Designing a nanobody against a Chloroflexota four helix bundle protein

The target was a four helix bundle protein from Chloroflexota, possibly a single domain of it: MKSLLQSIGAANLLVSRLERLSADSYWAHQASGVRGSLLRLIERYERTSQLSDQELRSLENALQMGYRLLSYAAKEISSSH

The starting binder was this nanobody, numbered sequentially along its chain: QVQLVESGGGVVQAGGSLRLSCAASGSDFIIRRSAWYRQAPGNVRRLVAAISNIDGSTNYEDSVRGRFTISRDNAENTVSLQMNSLKPEDTAIYYCNVIARRGGSPPALISWGQGTQVTVSS

Backbone model:
Amino acid sequence: MKSLLQSIGAANLLVSRLERLSADSYWAHQASGVRGSLLRLIERYERTSQLSDQELRSLENALQMGYRLLSYAAKEISSSH
Amino acid sequence: QVQLVESGGGVVQAGGSLRLSCAASGSDFIIRRSAWYRQAPGNVRRLVAAISNIDGSTNYEDSVRGRFTISRDNAENTVSLQMNSLKPEDTAIYYCNVIARRGGSPPALISWGQGTQVTVSS
Repeated sequence: MKSLLQSIGAANLLVSRLERLSADSYWAHQASGVRGSLLRLIERYERTSQLSDQELRSLENALQMGYRLLSYAAKEISSSH
Repeated sequence: QVQLVESGGGVVQAGGSLRLSCAASGSDFIIRRSAWYRQAPGNVRRLVAAISNIDGSTNYEDSVRGRFTISRDNAENTVSLQMNSLKPEDTAIYYCNVIARRGGSPPALISWGQGTQVTVSS
């Protein structure tokens, strides 16, 4: 079972990767929203060292969406004109 | 990188006390959270105590609440764990863990100390 600290570590790295998406990328707007959600959860964890069950679900959903956005952005780059 | 050096471990009789310290090296980091974890033989590493550098809130494992106190010294970038009324069940390797940000921005640096052995004999 993945620990909460491991999930926060993953979220923190993902924030950085989403931030590096170019403002010119089609996916940049969605990435900004996901990055914001991840940052709020990271800061909640930094205060309390715990997340509620609903916050844990939100973290997992935001991680999933972030990884999908990185995948879509990678396909966009490889198919650029 | 944030380098963490733990000290204060050792062998102590049940009912005794120890104070663990963890010093963070680095001048360009803002520490967000400090914690102590422990790992007994054959078990996973588990949270013992944490303190937020954001608002000072603390969180303790139930089995140590009232016996252990986590504290921090911002001037020296040091987090400590005062361990009182020690029991044989507290025997473990204790690890310092820090979440820090360079200049306050992501990504955070999540760092671990090398571990210090605490052995509580009956």

All structures and effects on binding were computed, and none was checked by experiment.

The first mutant, A to G at position 108 in CDR3, was predicted to bind far worse than the starting design, which remained the template for further mutation. The backbone of A108 had formed a hydrogen bond with target N12, whereas the mutant could not be placed reliably on the target. Glycine retains those backbone atoms but is more flexible, so it may have loosened the loop that presented them.

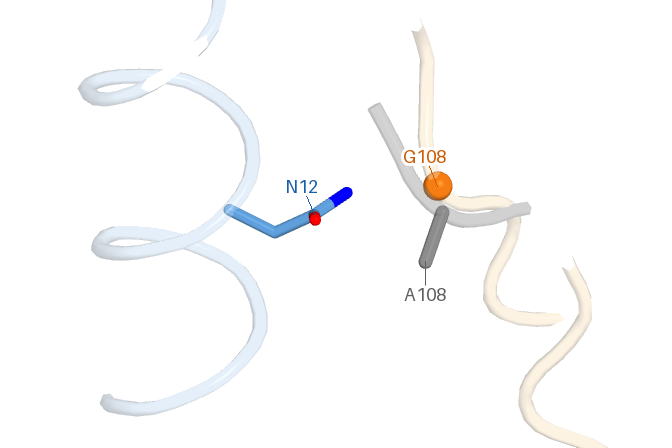
A to G at position 108 near target N12, with the old side chain in gray, the new in orange and target residues in blue. Dashes in these pictures mark polar contacts in a single prediction; the description keeps to bonds found in a majority of the models.

With R to T at position 32 in CDR1, predicted affinity fell sharply. R32 had formed salt bridges with target E43 and E46 and lain against E46. Threonine has neither the charge nor the reach to do this, which probably explains why no dependable binding position emerged.

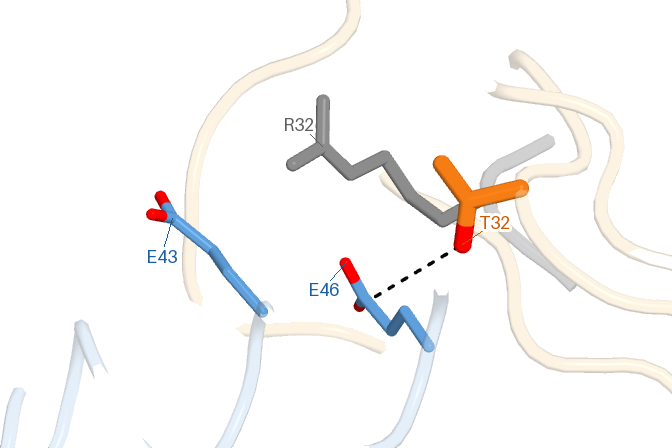
R to T at position 32, with target E43 and E46.

The mutant with S to T at position 57 in CDR2 was predicted to bind better and became the template. Both serine and threonine only grazed target R47, so the local contacts did not explain the gain. Elsewhere, binder framework residue Y37 acquired a hydrogen bond to target Y45, perhaps through a small adjustment of the interface.

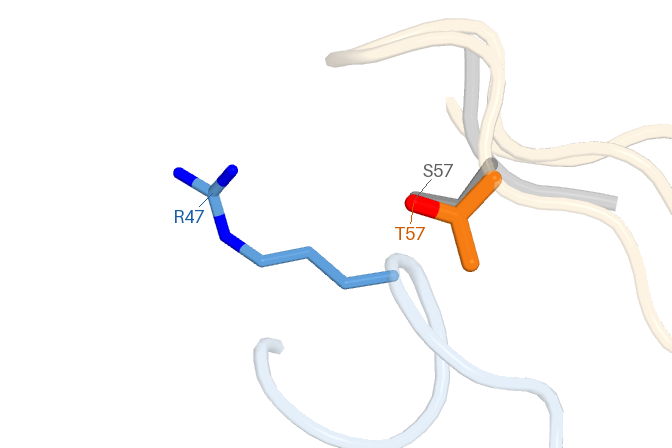
S to T at position 57, beside target R47.

Changing A to K at position 50 in CDR2 was expected to hurt badly. Alanine had made only glancing contact with target S49, and with lysine the arrangement of the complex became uncertain. There may have been no room for a long, charged side chain where a methyl group had sufficed.

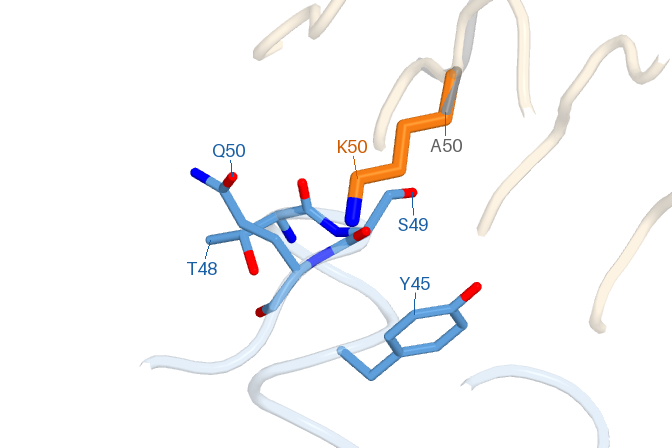
A to K at position 50, with target Y45, T48, S49 and Q50.

The mutant carrying R to Y at position 32 scored far below the template. In the template, R32 rested against target E46 and formed a salt bridge with it, while the mutant had no convincing placement. Tyrosine is large and can donate a hydrogen bond, but these properties apparently could not replace a positive charge.

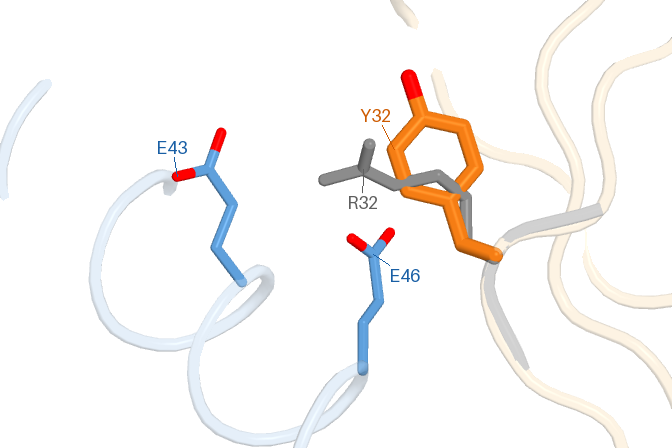
R to Y at position 32, with target E43 and E46.

After I to L at position 110 in CDR3, the nanobody was predicted to bind much more weakly. I110 had made hydrophobic contact with target L5, but leucine kept no consistent contact with the target. The two side chains are the same size and differ in where they branch, suggesting that shape mattered here as well as hydrophobicity.

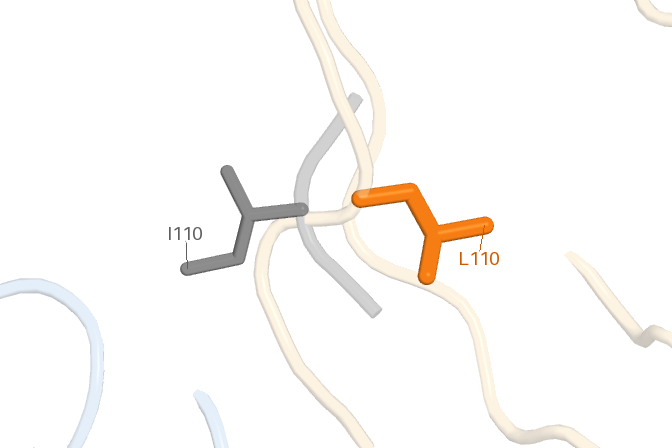
I to L at position 110 of the binder.

The mutation S to H at position 52 in CDR2 brought a large fall in predicted affinity. Histidine lay against target R47, as serine had, but the nanobody sat differently on the target. The bulky ring probably could not fit within the original arrangement.

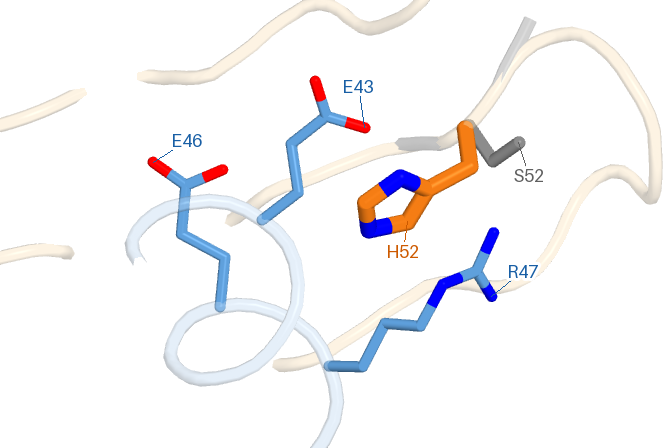
S to H at position 52, with target E43, E46 and R47.

With A to S at position 108, predicted affinity rose, and this mutant, which also carried T57, became the template. Serine preserved the backbone hydrogen bond to target N12 and added a hydrogen bond to target E46. A small hydroxyl side chain is a good partner for a carboxylate, which plausibly accounted for the gain, although the bond between binder Y37 and target Y45 was lost.

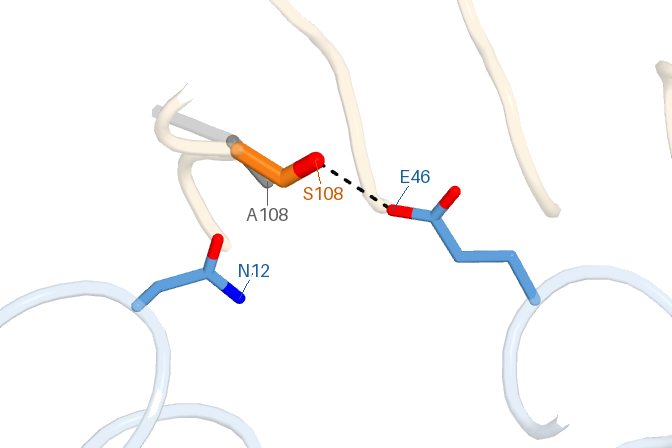
A to S at position 108, with target N12 and E46.

The mutant with T to R at position 57 was predicted to bind far worse. Threonine had only brushed target R47, and arginine left the binding position unresolved. Bringing a long, positive side chain near another arginine may have caused repulsion or crowding that the small, neutral serine and threonine avoided.

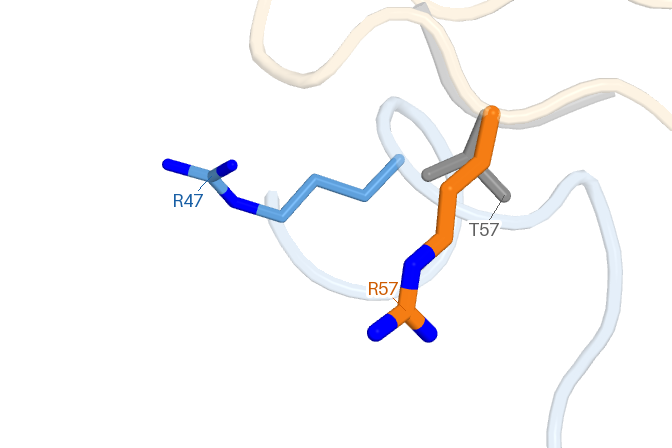
T to R at position 57, beside target R47.

Changing P to L at position 107 in CDR3 gave a mutant that scored far below the template. Proline had rested on target N12, whereas leucine only skimmed target S32 in a shifted complex. Binder N59 lost its hydrogen bond to the backbone of target T48, and binder I99 and P106 lost their packing against target E46 and L39, respectively. Proline's rigidity may have held the loop in a shape that supported these contacts.

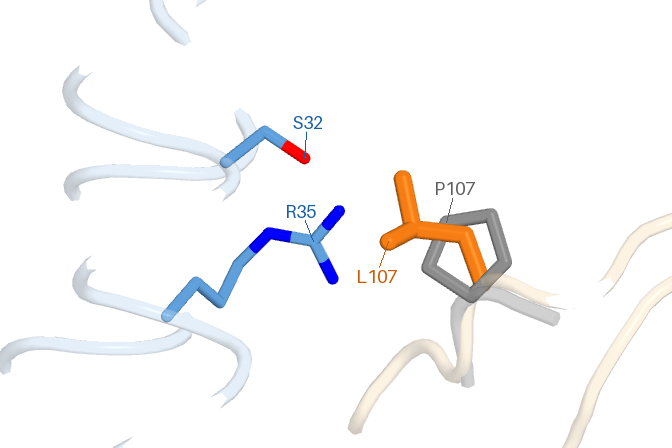
P to L at position 107, with target S32 and R35.

The mutation I to T at position 99 in CDR3 was expected to hurt. Isoleucine had lain against both target Y45 and E46, while threonine retained only E46. The smaller, more polar side chain probably offered too little nonpolar surface to meet the tyrosine ring.

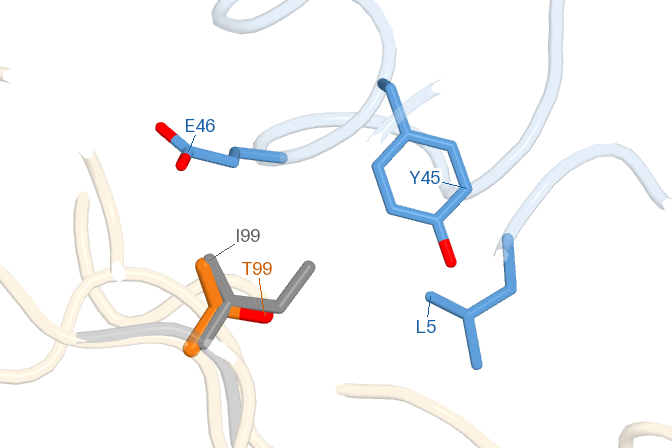
I to T at position 99, with target L5, Y45 and E46.

For P to E at position 106 in CDR3, predicted affinity fell steeply. P106 had packed against target L39, but glutamate found no lasting partner. A carboxylate is a poor match for leucine, and removing proline may also have relaxed the loop; this mutant could not separate the two effects.

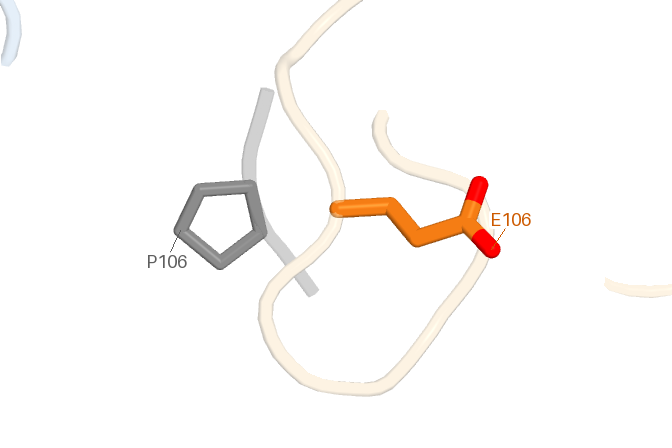
P to E at position 106 of the binder.

The mutant carrying I to S at position 110 was predicted to bind far more weakly. Where isoleucine had leaned on target L5, serine yielded no trustworthy model of the complex. Loss of hydrophobic surface was a likely contributor, though the earlier leucine mutant suggested that isoleucine's particular shape also counted.

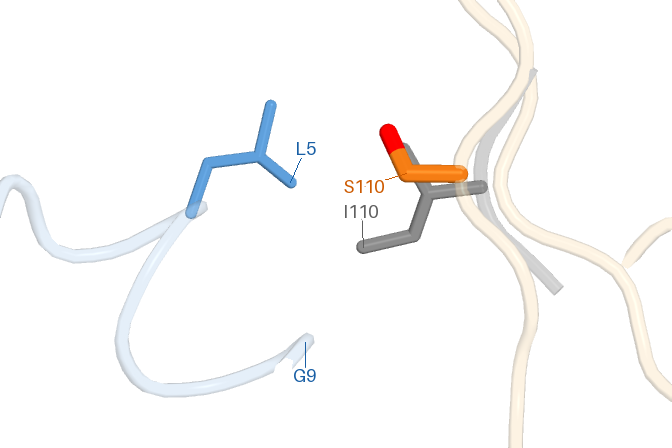
I to S at position 110, with target L5 and G9.

With S to T at position 52, the nanobody scored far below the template. Threonine maintained the contact with target R47, but the binder shifted and its I54 no longer lay against that arginine. Together with the histidine mutant, this suggested a space too tight for even an extra methyl group.

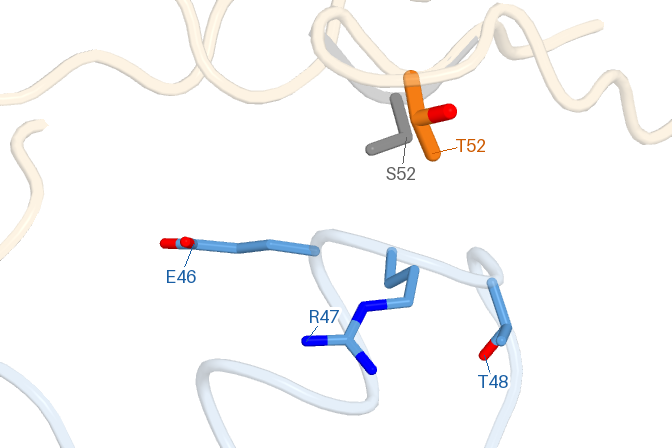
S to T at position 52, with target E46, R47 and T48.

Changing R to A at position 32 was expected to hurt severely. Alanine removed the charged group and most of the chain that had engaged target E46, and the nanobody could not be positioned with confidence. Threonine, tyrosine and alanine differ widely in size yet fared alike, pointing to a need for arginine's charge and reach.

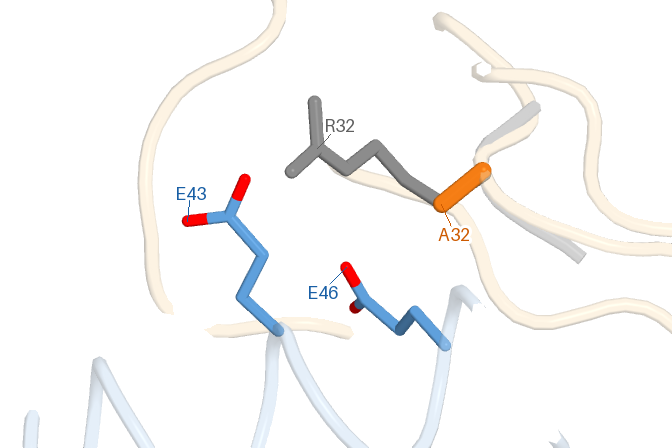
R to A at position 32, with target E43 and E46.

After S to L at position 108, predicted affinity fell a long way. Serine had hydrogen bonded to target E46 and, through its backbone, to target N12; the mutant had no well-defined binding position. Leucine lacks the hydroxyl, but so did the tolerated alanine, making bulk the likelier main problem.

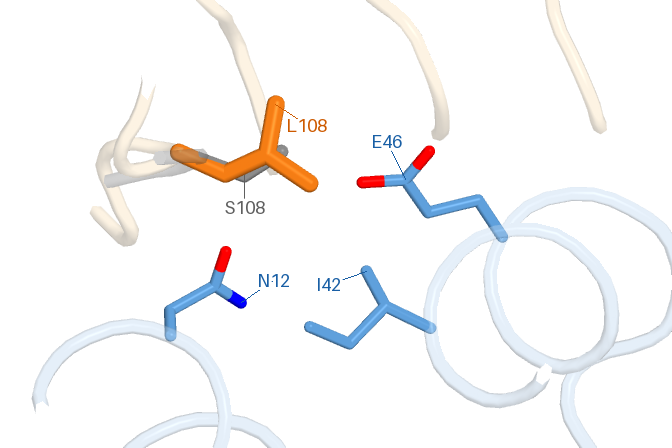
S to L at position 108, with target N12, I42 and E46.

The mutant with R to I at position 33 in CDR1 was predicted to bind much worse. R33 had formed hydrogen bonds with target Y45 and S49 while lying along Y45 and E46. Isoleucine instead touched target E43, E46 and R47 in a different binding arrangement. Its side chain cannot form hydrogen bonds, so an anchor that oriented the nanobody was probably lost.

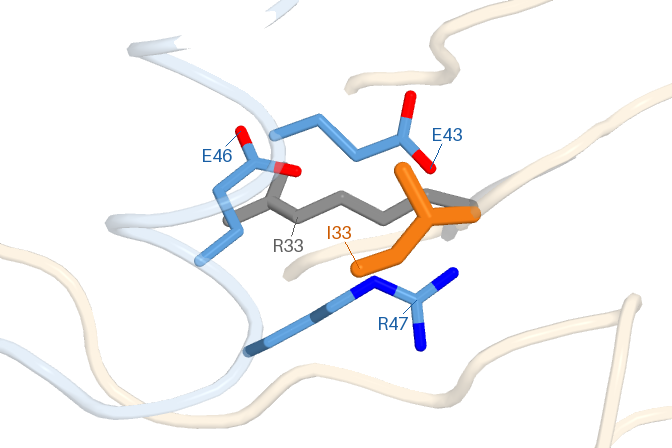
R to I at position 33, with target E43, E46 and R47.

Changing I to W at position 99 produced a mutant that scored far below the template. Tryptophan kept the contacts with target Y45 and E46 and also reached target I8 and I42, while binder Y37 regained its hydrogen bond to Y45. However, binder I110 lost its hold on target L5. The large ring may have disturbed neighbouring packing at a cost greater than the new contacts repaid.

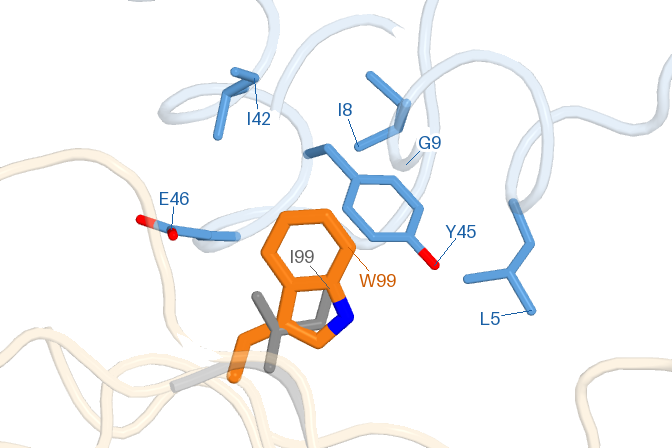
I to W at position 99, with target L5, I8, G9, I42, Y45 and E46.

With P to N at position 107, the nanobody was predicted to bind much more weakly. Asparagine lay against target S16 instead of N12, and binder P106 parted from target L39, although binder Y37 again bonded to target Y45. Both a polar and a nonpolar replacement had thus disrupted the P106 contact, supporting a role for P107 in shaping the loop.

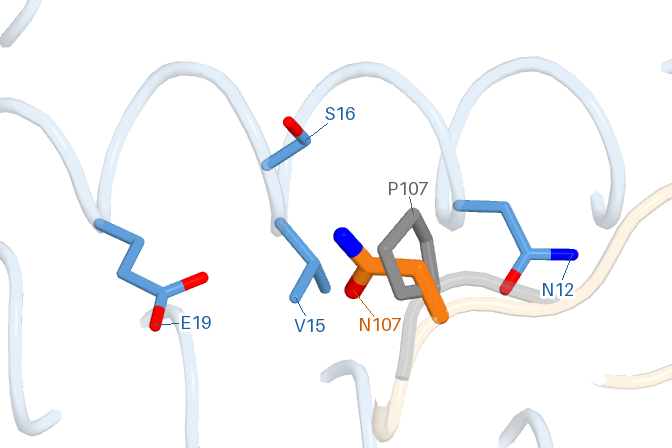
P to N at position 107, with target N12, V15, S16 and E19.

The best design combined S to T at position 57 with A to S at position 108. It was predicted to bind far better than the starting nanobody, and its interface was modelled with confidence.

Its sequence was: QVQLVESGGGVVQAGGSLRLSCAASGSDFIIRRSAWYRQAPGNVRRLVAAISNIDGTTNYEDSVRGRFTISRDNAENTVSLQMNSLKPEDTAIYYCNVIARRGGSPPSLISWGQGTQVTVSS

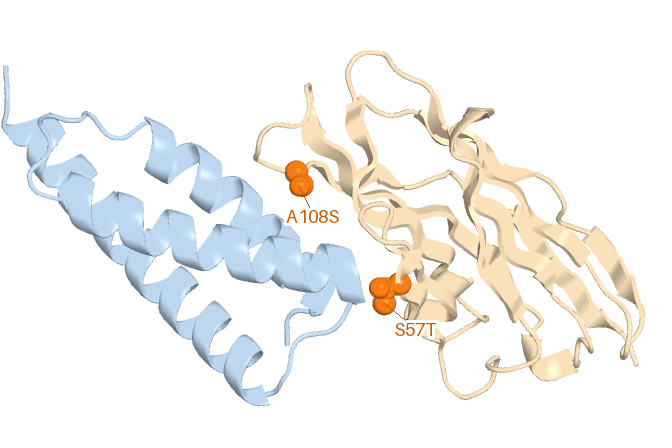
The whole final complex, with the target in pale blue, the binder in pale orange and the side chains that differ from the start as orange spheres.

The predictions favored a binder that surrounded target E46 with positive charges and hydrogen bond donors: salt bridges from R32 and R101, and a hydrogen bond from the small S108, whose backbone also held target N12. Binder R33 supplied hydrogen bonds to target Y45 and S49. In CDR2, S52 and I54 lay against target R47, the acidic D55 formed a salt bridge with it, and N59 bonded to the backbone of target T48. Binder I54, D55, N59 and R101 were never mutated, so their roles rested on modelled contacts alone.

For nonpolar packing, the predictions favored isoleucine at position 99 against target Y45, and isoleucine at position 110 against target L5, which framework residues Y37 and W112 also touched. They favored prolines at positions 106 and 107, against target L39 and N12, and a small, neutral threonine at position 57. They weighed against replacing R32, R33 or either of those prolines, enlarging S52, putting long positive side chains at position 50 or 57, using glycine or leucine at position 108, and altering the size or branching of I99 and I110.